A binder for this site on UPF0122 protein SpyM3_0842, from Streptococcus pyogenes serotype M3, faces a mixed chemical problem: covering nonpolar side chains on helices while accommodating the charged groups around them. All structures and outcomes here come from computation, and none has been measured.

Target: MNIMEIEKTNRMNALFEFYAALLTDKQMNYIELYYADDYSLAEIADEFGVSRQAVYDNIKRTEKILETYEMKLHMYSDYVVRSEIFDDMIAHYPHDEYLQEKISILTSIDNRE

Starting nanobody: QLQLVESGGGLVQAGGSMRLSCAASGSISGSLMGWHRQAPGKQRELVAAIRGGNTVYDDSVKGRFTISRDNTKNTVYLQMNSLKVEDTAVYYCARVDSSYGSPTVYWGQGTQVTVSS

Folding the sequences together gives this model.
Amino acid sequence: MNIMEIEKTNRMNALFEFYAALLTDKQMNYIELYYADDYSLAEIADEFGVSRQAVYDNIKRTEKILETYEMKLHMYSDYVVRSEIFDDMIAHYPHDEYLQEKISILTSIDNRE
Amino acid sequence: QLQLVESGGGLVQAGGSMRLSCAASGSISGSLMGWHRQAPGKQRELVAAIRGGNTVYDDSVKGRFTISRDNTKNTVYLQMNSLKVEDTAVYYCARVDSSYGSPTVYWGQGTQVTVSS
């Protein structure tokens, strides 16, 4: 797998994590197996009793939907920018333990229930 | 725990209008808020969503439905105009919190909308 395929896989995994609530189960079924669980198109096709082309078309349609949601709603890009700003603040004040503690608390909130 | 309470549903004649409300027990600022619907025998599907000043709509409702929010009342609205029989469903409010990563999703209990011909 080359660097561009890894980057696309990481992006698709992030987008469907952020936008899962906006997708139907049918929209999620194939793209999650393909990107998160590393199923091949053939394996997904066998699992659901459909052609490889039907699986591919569904995945490509769902990718476009996720990219459209990100283009309009910015949930992933805003998370990335926020993370970069936190990193920059830590780098500029490397001995400020109060700041580092507050940023650590903010970033750990996303792991709550 | 955050709670979402939908209201405003009921029976309406085709071509009519209705406004749904979703009151949240806490601040909705910064959250993705959405309306979904589920007709009998069908899966739940997105109707509209709003985050900040940005909205998305399902193609079946574009030009007829408008999602909006009032952050001072922690309330999201769905204005539904030119209603059709196929809009009949239980409508659910959803909130997605993702400001710090890992999204958390909250669902309301739903409100029935019935469009008669």
């Amino acid at each position: 797998m080359n660097i561009m395929e890894i980057e696309k896989t990481n992006r698709m995994n992030a987008l469907f994590e952020f936008y899962a609530a906006l997708l139907t189960d049918k929209q999620m079924n194939y793209i999650e197996l393909y990107y998160a669980d590393d199923y091949s198109l053939a394996e997904i096709a066998d699992e659901f009793g459909v052609s490889r082309q039907a699986v591919y078309d569904n995945i490509k349609r769902t990718e476009k939907i996720l990219e459209t949601y990100e283009m309009k709603l910015h949930m992933y890009s805003d998370y990335v920018v926020r993370s970069e700003i936190f990193d920059d603040m830590i780098a500029h004040y490397p001995h400020d333990e109060y700041l580092q503690e507050k940023i650590s608390i903010l970033t750990s909130i996303d792991n709550r229930e | 725990q955050l709670q979402l309470v939908e209201s405003g549903g009921g029976l309406v004649q085709a071509g009519g209008s209705m406004r749904l409300s979703c009151a949240a027990s806490g601040s909705i600022s910064g959250s993705l808020m959405g309306w979904h619907r589920q007709a009998p025998g069908k899966q739940r599907e997105l109707v509209a969503a709003i985050r900040g000043g940005n909205t998305v709509y399902d193609d079946s409702v574009k030009g007829r439905f408008t999602i909006s929010r009032d952050n001072t009342k922690n309330t999201v609205y769905l204005q539904m105009n030119s209603l059709k029989v196929e809009d009949t469903a239980v409508y659910y409010c959803a909130r997605v919190d993702s400001s710090y990563g890992s999204p958390t999703v909250y669902w309301g209990q739903g409100t029935q909308v019935t469009v008669s011909s």

Numbering is sequential along each chain, without an antibody scheme. Initially, binder L32, L46 and V56 cover target L22, Y69, L73 and M75, while binder R51 pairs with target D78.

Does Y100W/G101M, in CDR3, hurt the nanobody's binding?

Prediction: No, binding is essentially unchanged. The larger ring at 100 trades target R82 and L106 for Y79, T107, D110 and N111, and hydrogen-bonds to the T107 backbone. Position 101 stays marginal, grazing target E17 instead of Y79. The starting design remains the current lead.

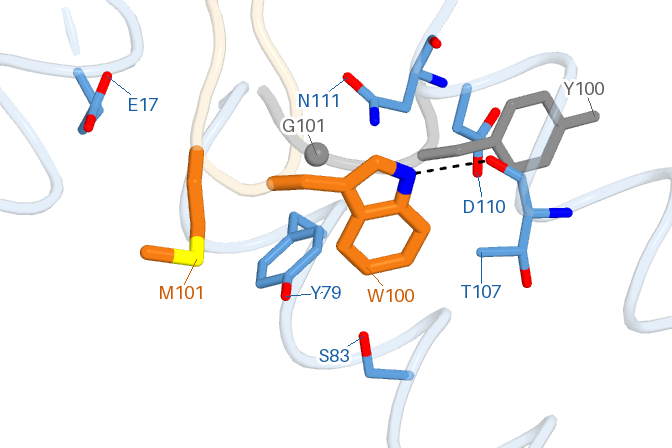
Y100W/G101M near target E17, Y79, T107 and D110, with the old binder overlaid on the new pose, old side chains gray, new ones orange and target residues blue. Throughout, dashed lines are the polar contacts of just the one model drawn; the discussion ignores those that don't recur across predictions.

Is binding impaired by S31Y, in CDR1?

Prediction: Not at all; it is enhanced. Neither serine nor tyrosine makes lasting contact with the target. Elsewhere, binder Y100 gains contact with target F18 and binder R51 loses a hydrogen bond, which leaves the improvement without a clear explanation. S31Y joins the current lead.

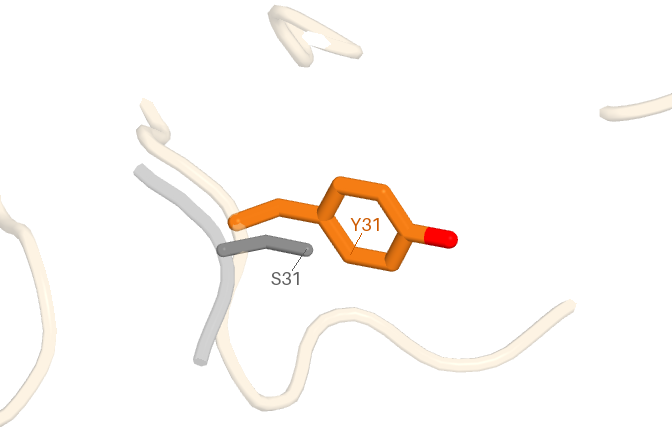
S31Y, with no target residue near enough to show.

Could you tell me whether T55Q/S99K loses or gains affinity against the current lead?

Prediction: It loses a little. Position 55 in CDR2 only brushes target K72 and L73 either way. In CDR3, serine 99 touches and hydrogen-bonds to target R112, whereas lysine merely skims I109 and D110. Lysine may be unwelcome beside a positive arginine, though its effect is not isolated. Neither mutation is kept.

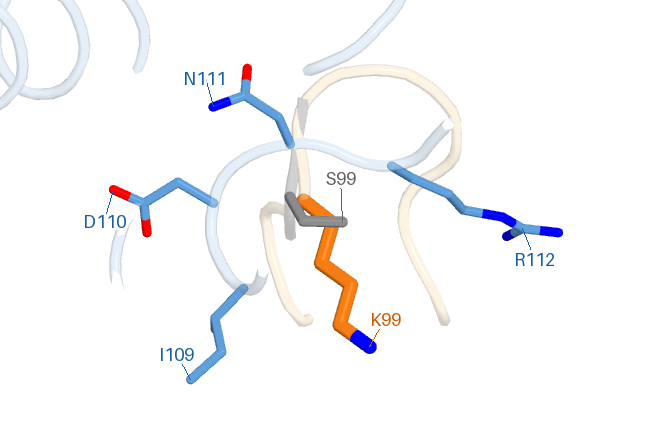
S99K beside target I109, D110, N111 and R112.

What happens to binding with N54Y, in CDR2?

Prediction: It likely stays put. Tyrosine rests against target L73 and H74, which asparagine hardly reaches, but extra coverage here seems to add little. The current lead keeps N54.

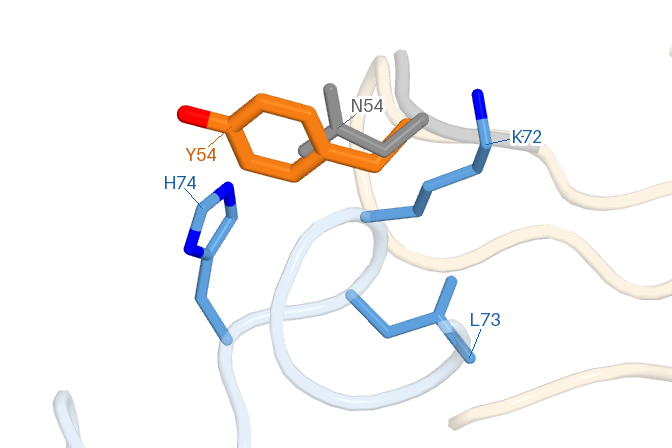
N54Y beside target K72, L73 and H74.

How would you characterise the impact of A49W/R51L, in CDR2, on the bound state?

Prediction: It is greatly destabilised. In the current lead, A49 sits against target L22, while R51 bonds to the target's L73 backbone, touches M75 and forms the salt bridge with D78. The variant cannot be placed reliably, so its contacts are unknown. Tryptophan may overfill alanine's space, but neither mutation is tested alone. Both are dropped.

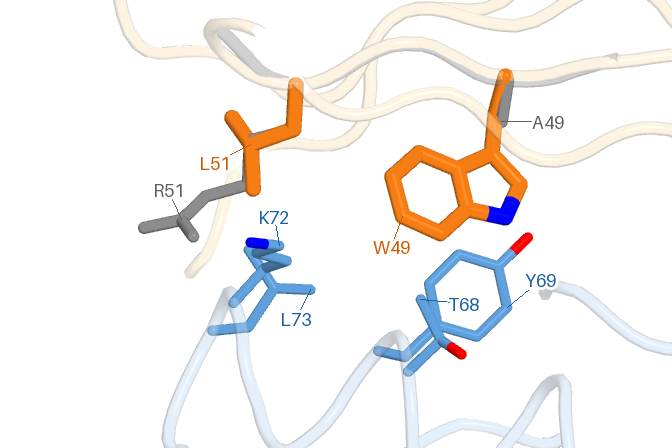
A49W/R51L with target T68, Y69, K72 and L73, the old binder overlaid on the new pose.

Is the nanobody a worse binder after L32I/S102Y?

Prediction: No, it binds about the same. In CDR1, isoleucine keeps leucine's contacts with target L22 and M75 and adds Y19 and L73. In CDR3, position 102 moves from target R112 to E113, its backbone bonding to E17 and E113. Losses elsewhere, including binder A49 against target L22, may offset these gains. The current lead stands.

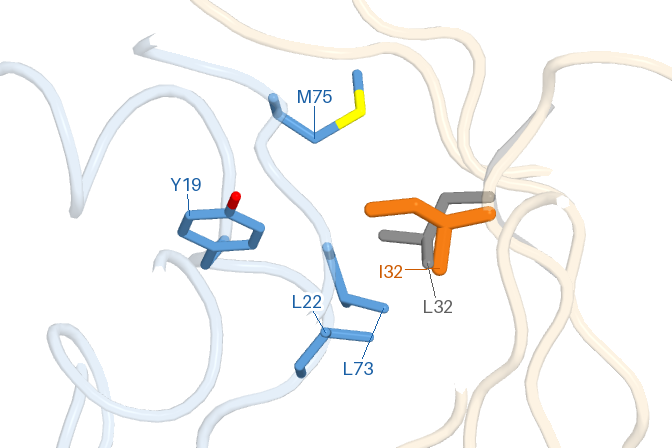
L32I among target Y19, L22, L73 and M75.

Does V56Q/Y100H hurt binding?

Prediction: Yes, it does. Glutamine in CDR2 meets the same target Y69, K72 and L73 as valine, but its polar amide may suit that largely nonpolar surface less well. Histidine in CDR3 retains target F18 and Y79, loses A14, touches N111 and hydrogen-bonds to E17. Either mutation could be responsible, and neither is kept.

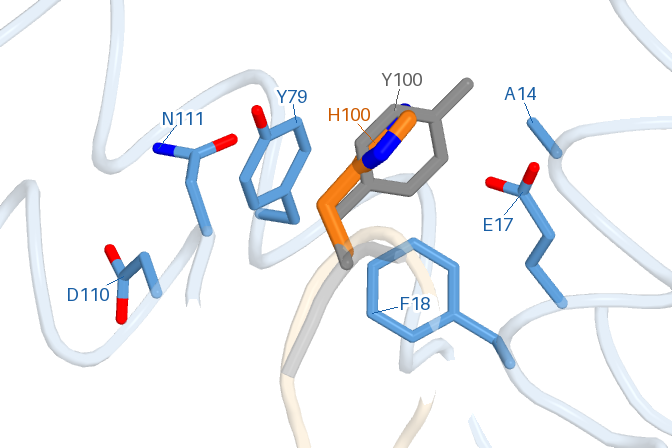
Y100H among target A14, E17, F18, Y79 and N111.

Is binding impaired by V56A/V105W?

Prediction: Yes, severely. Alanine at 56 keeps target K72 and L73 but loses Y69. In CDR3, tryptophan 105 extends beyond valine's partner, target A21, to L22, which binder L32 no longer touches. Together the mutations may disrupt the fit over the nonpolar patch. Both are discarded.

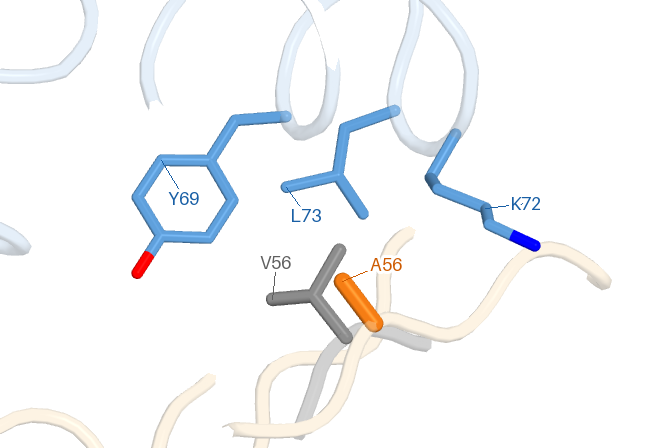
V56A beside target Y69, K72 and L73.

Could you say whether R51W, in CDR2, loses or gains affinity?

Prediction: Neither gain nor loss. Arginine's salt bridge to target D78 and hydrogen bond to the L73 backbone give way to a broad ring lying against L73, M75 and D78. Packing plausibly compensates for the polar bonds. The current lead retains R51.

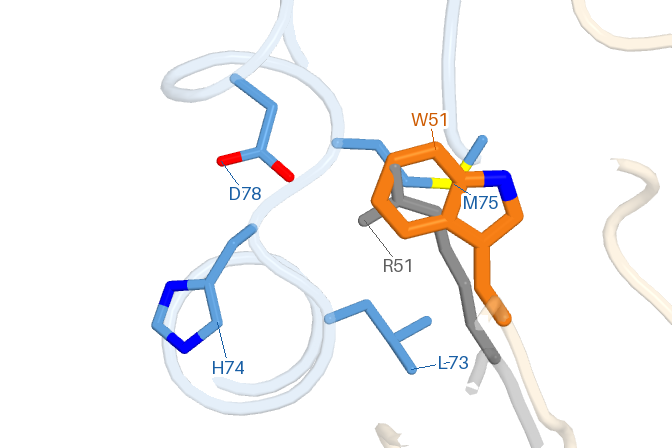
R51W beside target L73, H74, M75 and D78.

What happens to binding in the R51S/V56Y variant?

Prediction: It likely goes down. Serine loses the salt bridge and scarcely reaches target L73 and M75, while tyrosine keeps valine's partners and adds target T68. Serine may be too small to compensate as tryptophan seems to, although bulk at 56 could also cost something. This CDR2 pair is set aside.

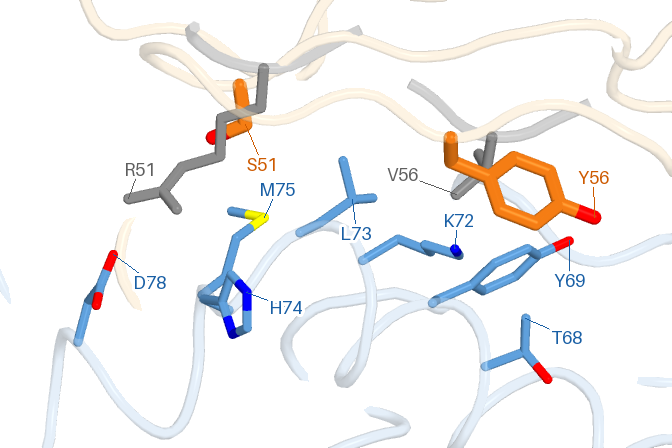
R51S/V56Y with target T68, Y69, L73, M75 and D78.

How does S98Q, in CDR3, affect the bound state?

Prediction: It is essentially unaltered. Glutamine settles against target M75, which serine only grazes, while binder V105 loses its packing against target A21. The exchange appears even, and S98 stays.

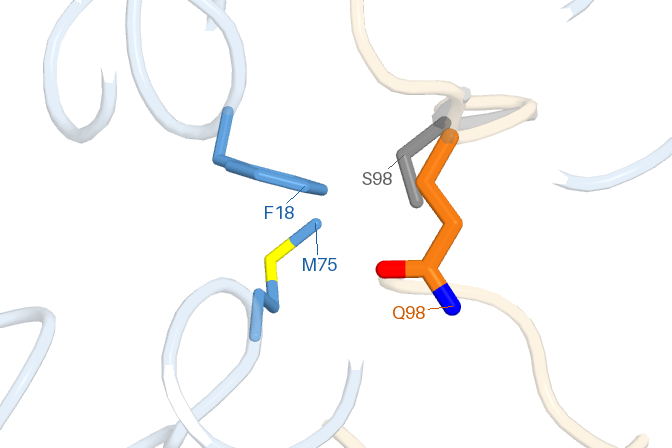
S98Q beside target F18 and M75.

Is the nanobody a worse binder after S102G/P103S, in CDR3?

Prediction: No, it binds slightly better. Position 102 gives up contact with target R112 and bonds through its backbone to E17. Serine 103 hydrogen-bonds to the backbone of target E17, a residue that proline only brushes. A more flexible loop may align these polar groups more easily. Both mutations enter the current lead.

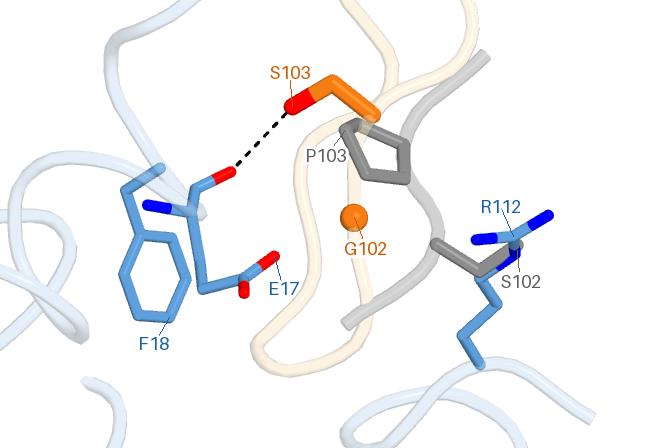
S102G/P103S near target E17, F18 and R112.

Does T55Y, in CDR2, hurt binding?

Prediction: No, binding is essentially unchanged. Like threonine, tyrosine makes only glancing contact with target K72 and L73. Binder G102 gains backbone bonds to target R112 and E113 in this trial, without evident benefit. T55 is retained.

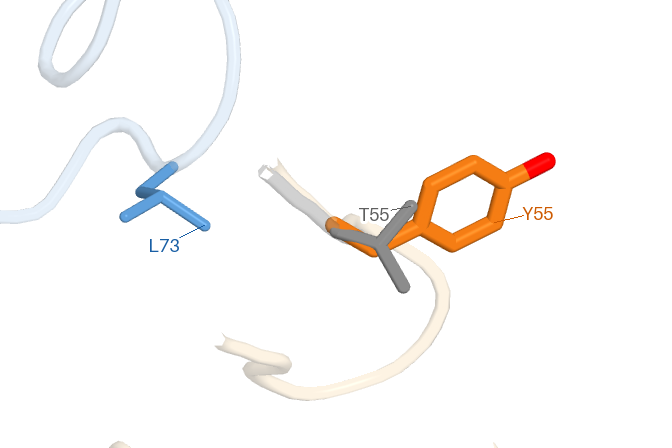
T55Y near target L73.

Is binding impaired by Y100A/V105A, in CDR3?

Prediction: Not at all; it is enhanced. Alanine 100 sheds tyrosine's contacts with target A14 and Y76 but keeps F18, Y79 and the backbone bond to D110. Position 105 still skims target A21. Binder S103 now pairs backbone to backbone with target E17 and also bonds to the A20 and A21 backbones. Smaller side chains may let the loop settle better, though neither earns individual credit. Both are carried forward.

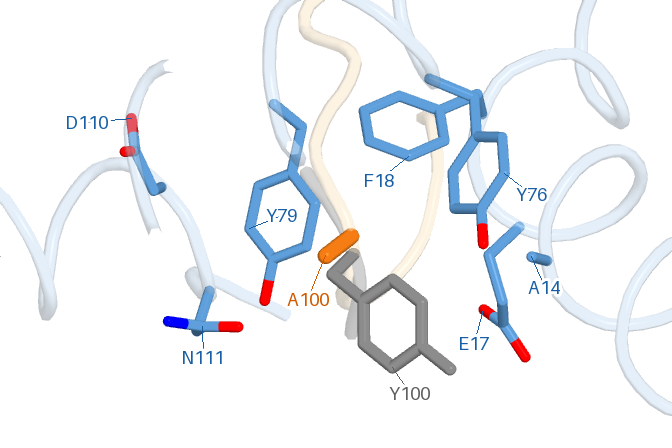
Y100A among target A14, F18, Y76, Y79 and D110.

The best design overall is S31Y/Y100A/S102G/P103S/V105A, predicted to bind far better than the start.

Its sequence: QLQLVESGGGLVQAGGSMRLSCAASGSISGYLMGWHRQAPGKQRELVAAIRGGNTVYDDSVKGRFTISRDNTKNTVYLQMNSLKVEDTAVYYCARVDSSAGGSTAYWGQGTQVTVSS

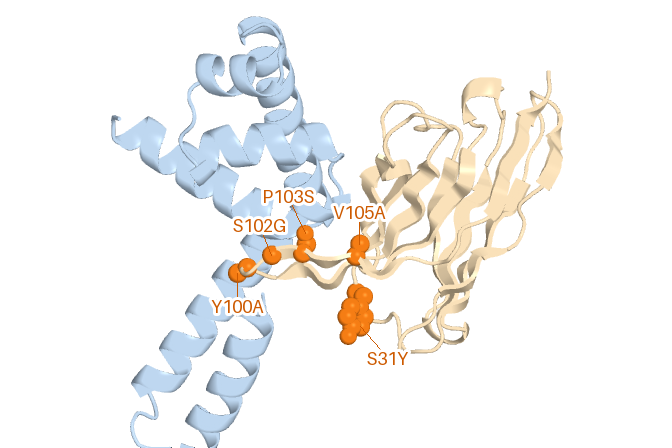
The final complex, with the target pale blue, the binder pale orange and side chains that differ from the start as orange spheres.

What does this target want from a binder?

The predictions favor moderately sized nonpolar side chains at binder 32, 46 and 56, covering target L22, Y69 and L73, with framework H36 alongside. Binder 51 accepts arginine or tryptophan, both long enough to reach target M75 and D78. Binder Q43 bonds to the target's D25 and K26 backbones, though those bonds can vanish without a net predicted penalty.

In CDR3, the predictions favor small residues at 100, 102, 103 and 105, in a loop that hydrogen-bonds to the target backbone at E17, A20, A21, D110 and R112. They also favor tyrosine at binder 31, for unclear reasons. The changes to avoid, each seen only within a pair, are tryptophan at binder 49 or 105, leucine or serine at 51, glutamine, alanine or tyrosine at 56 and, more mildly, T55Q/S99K.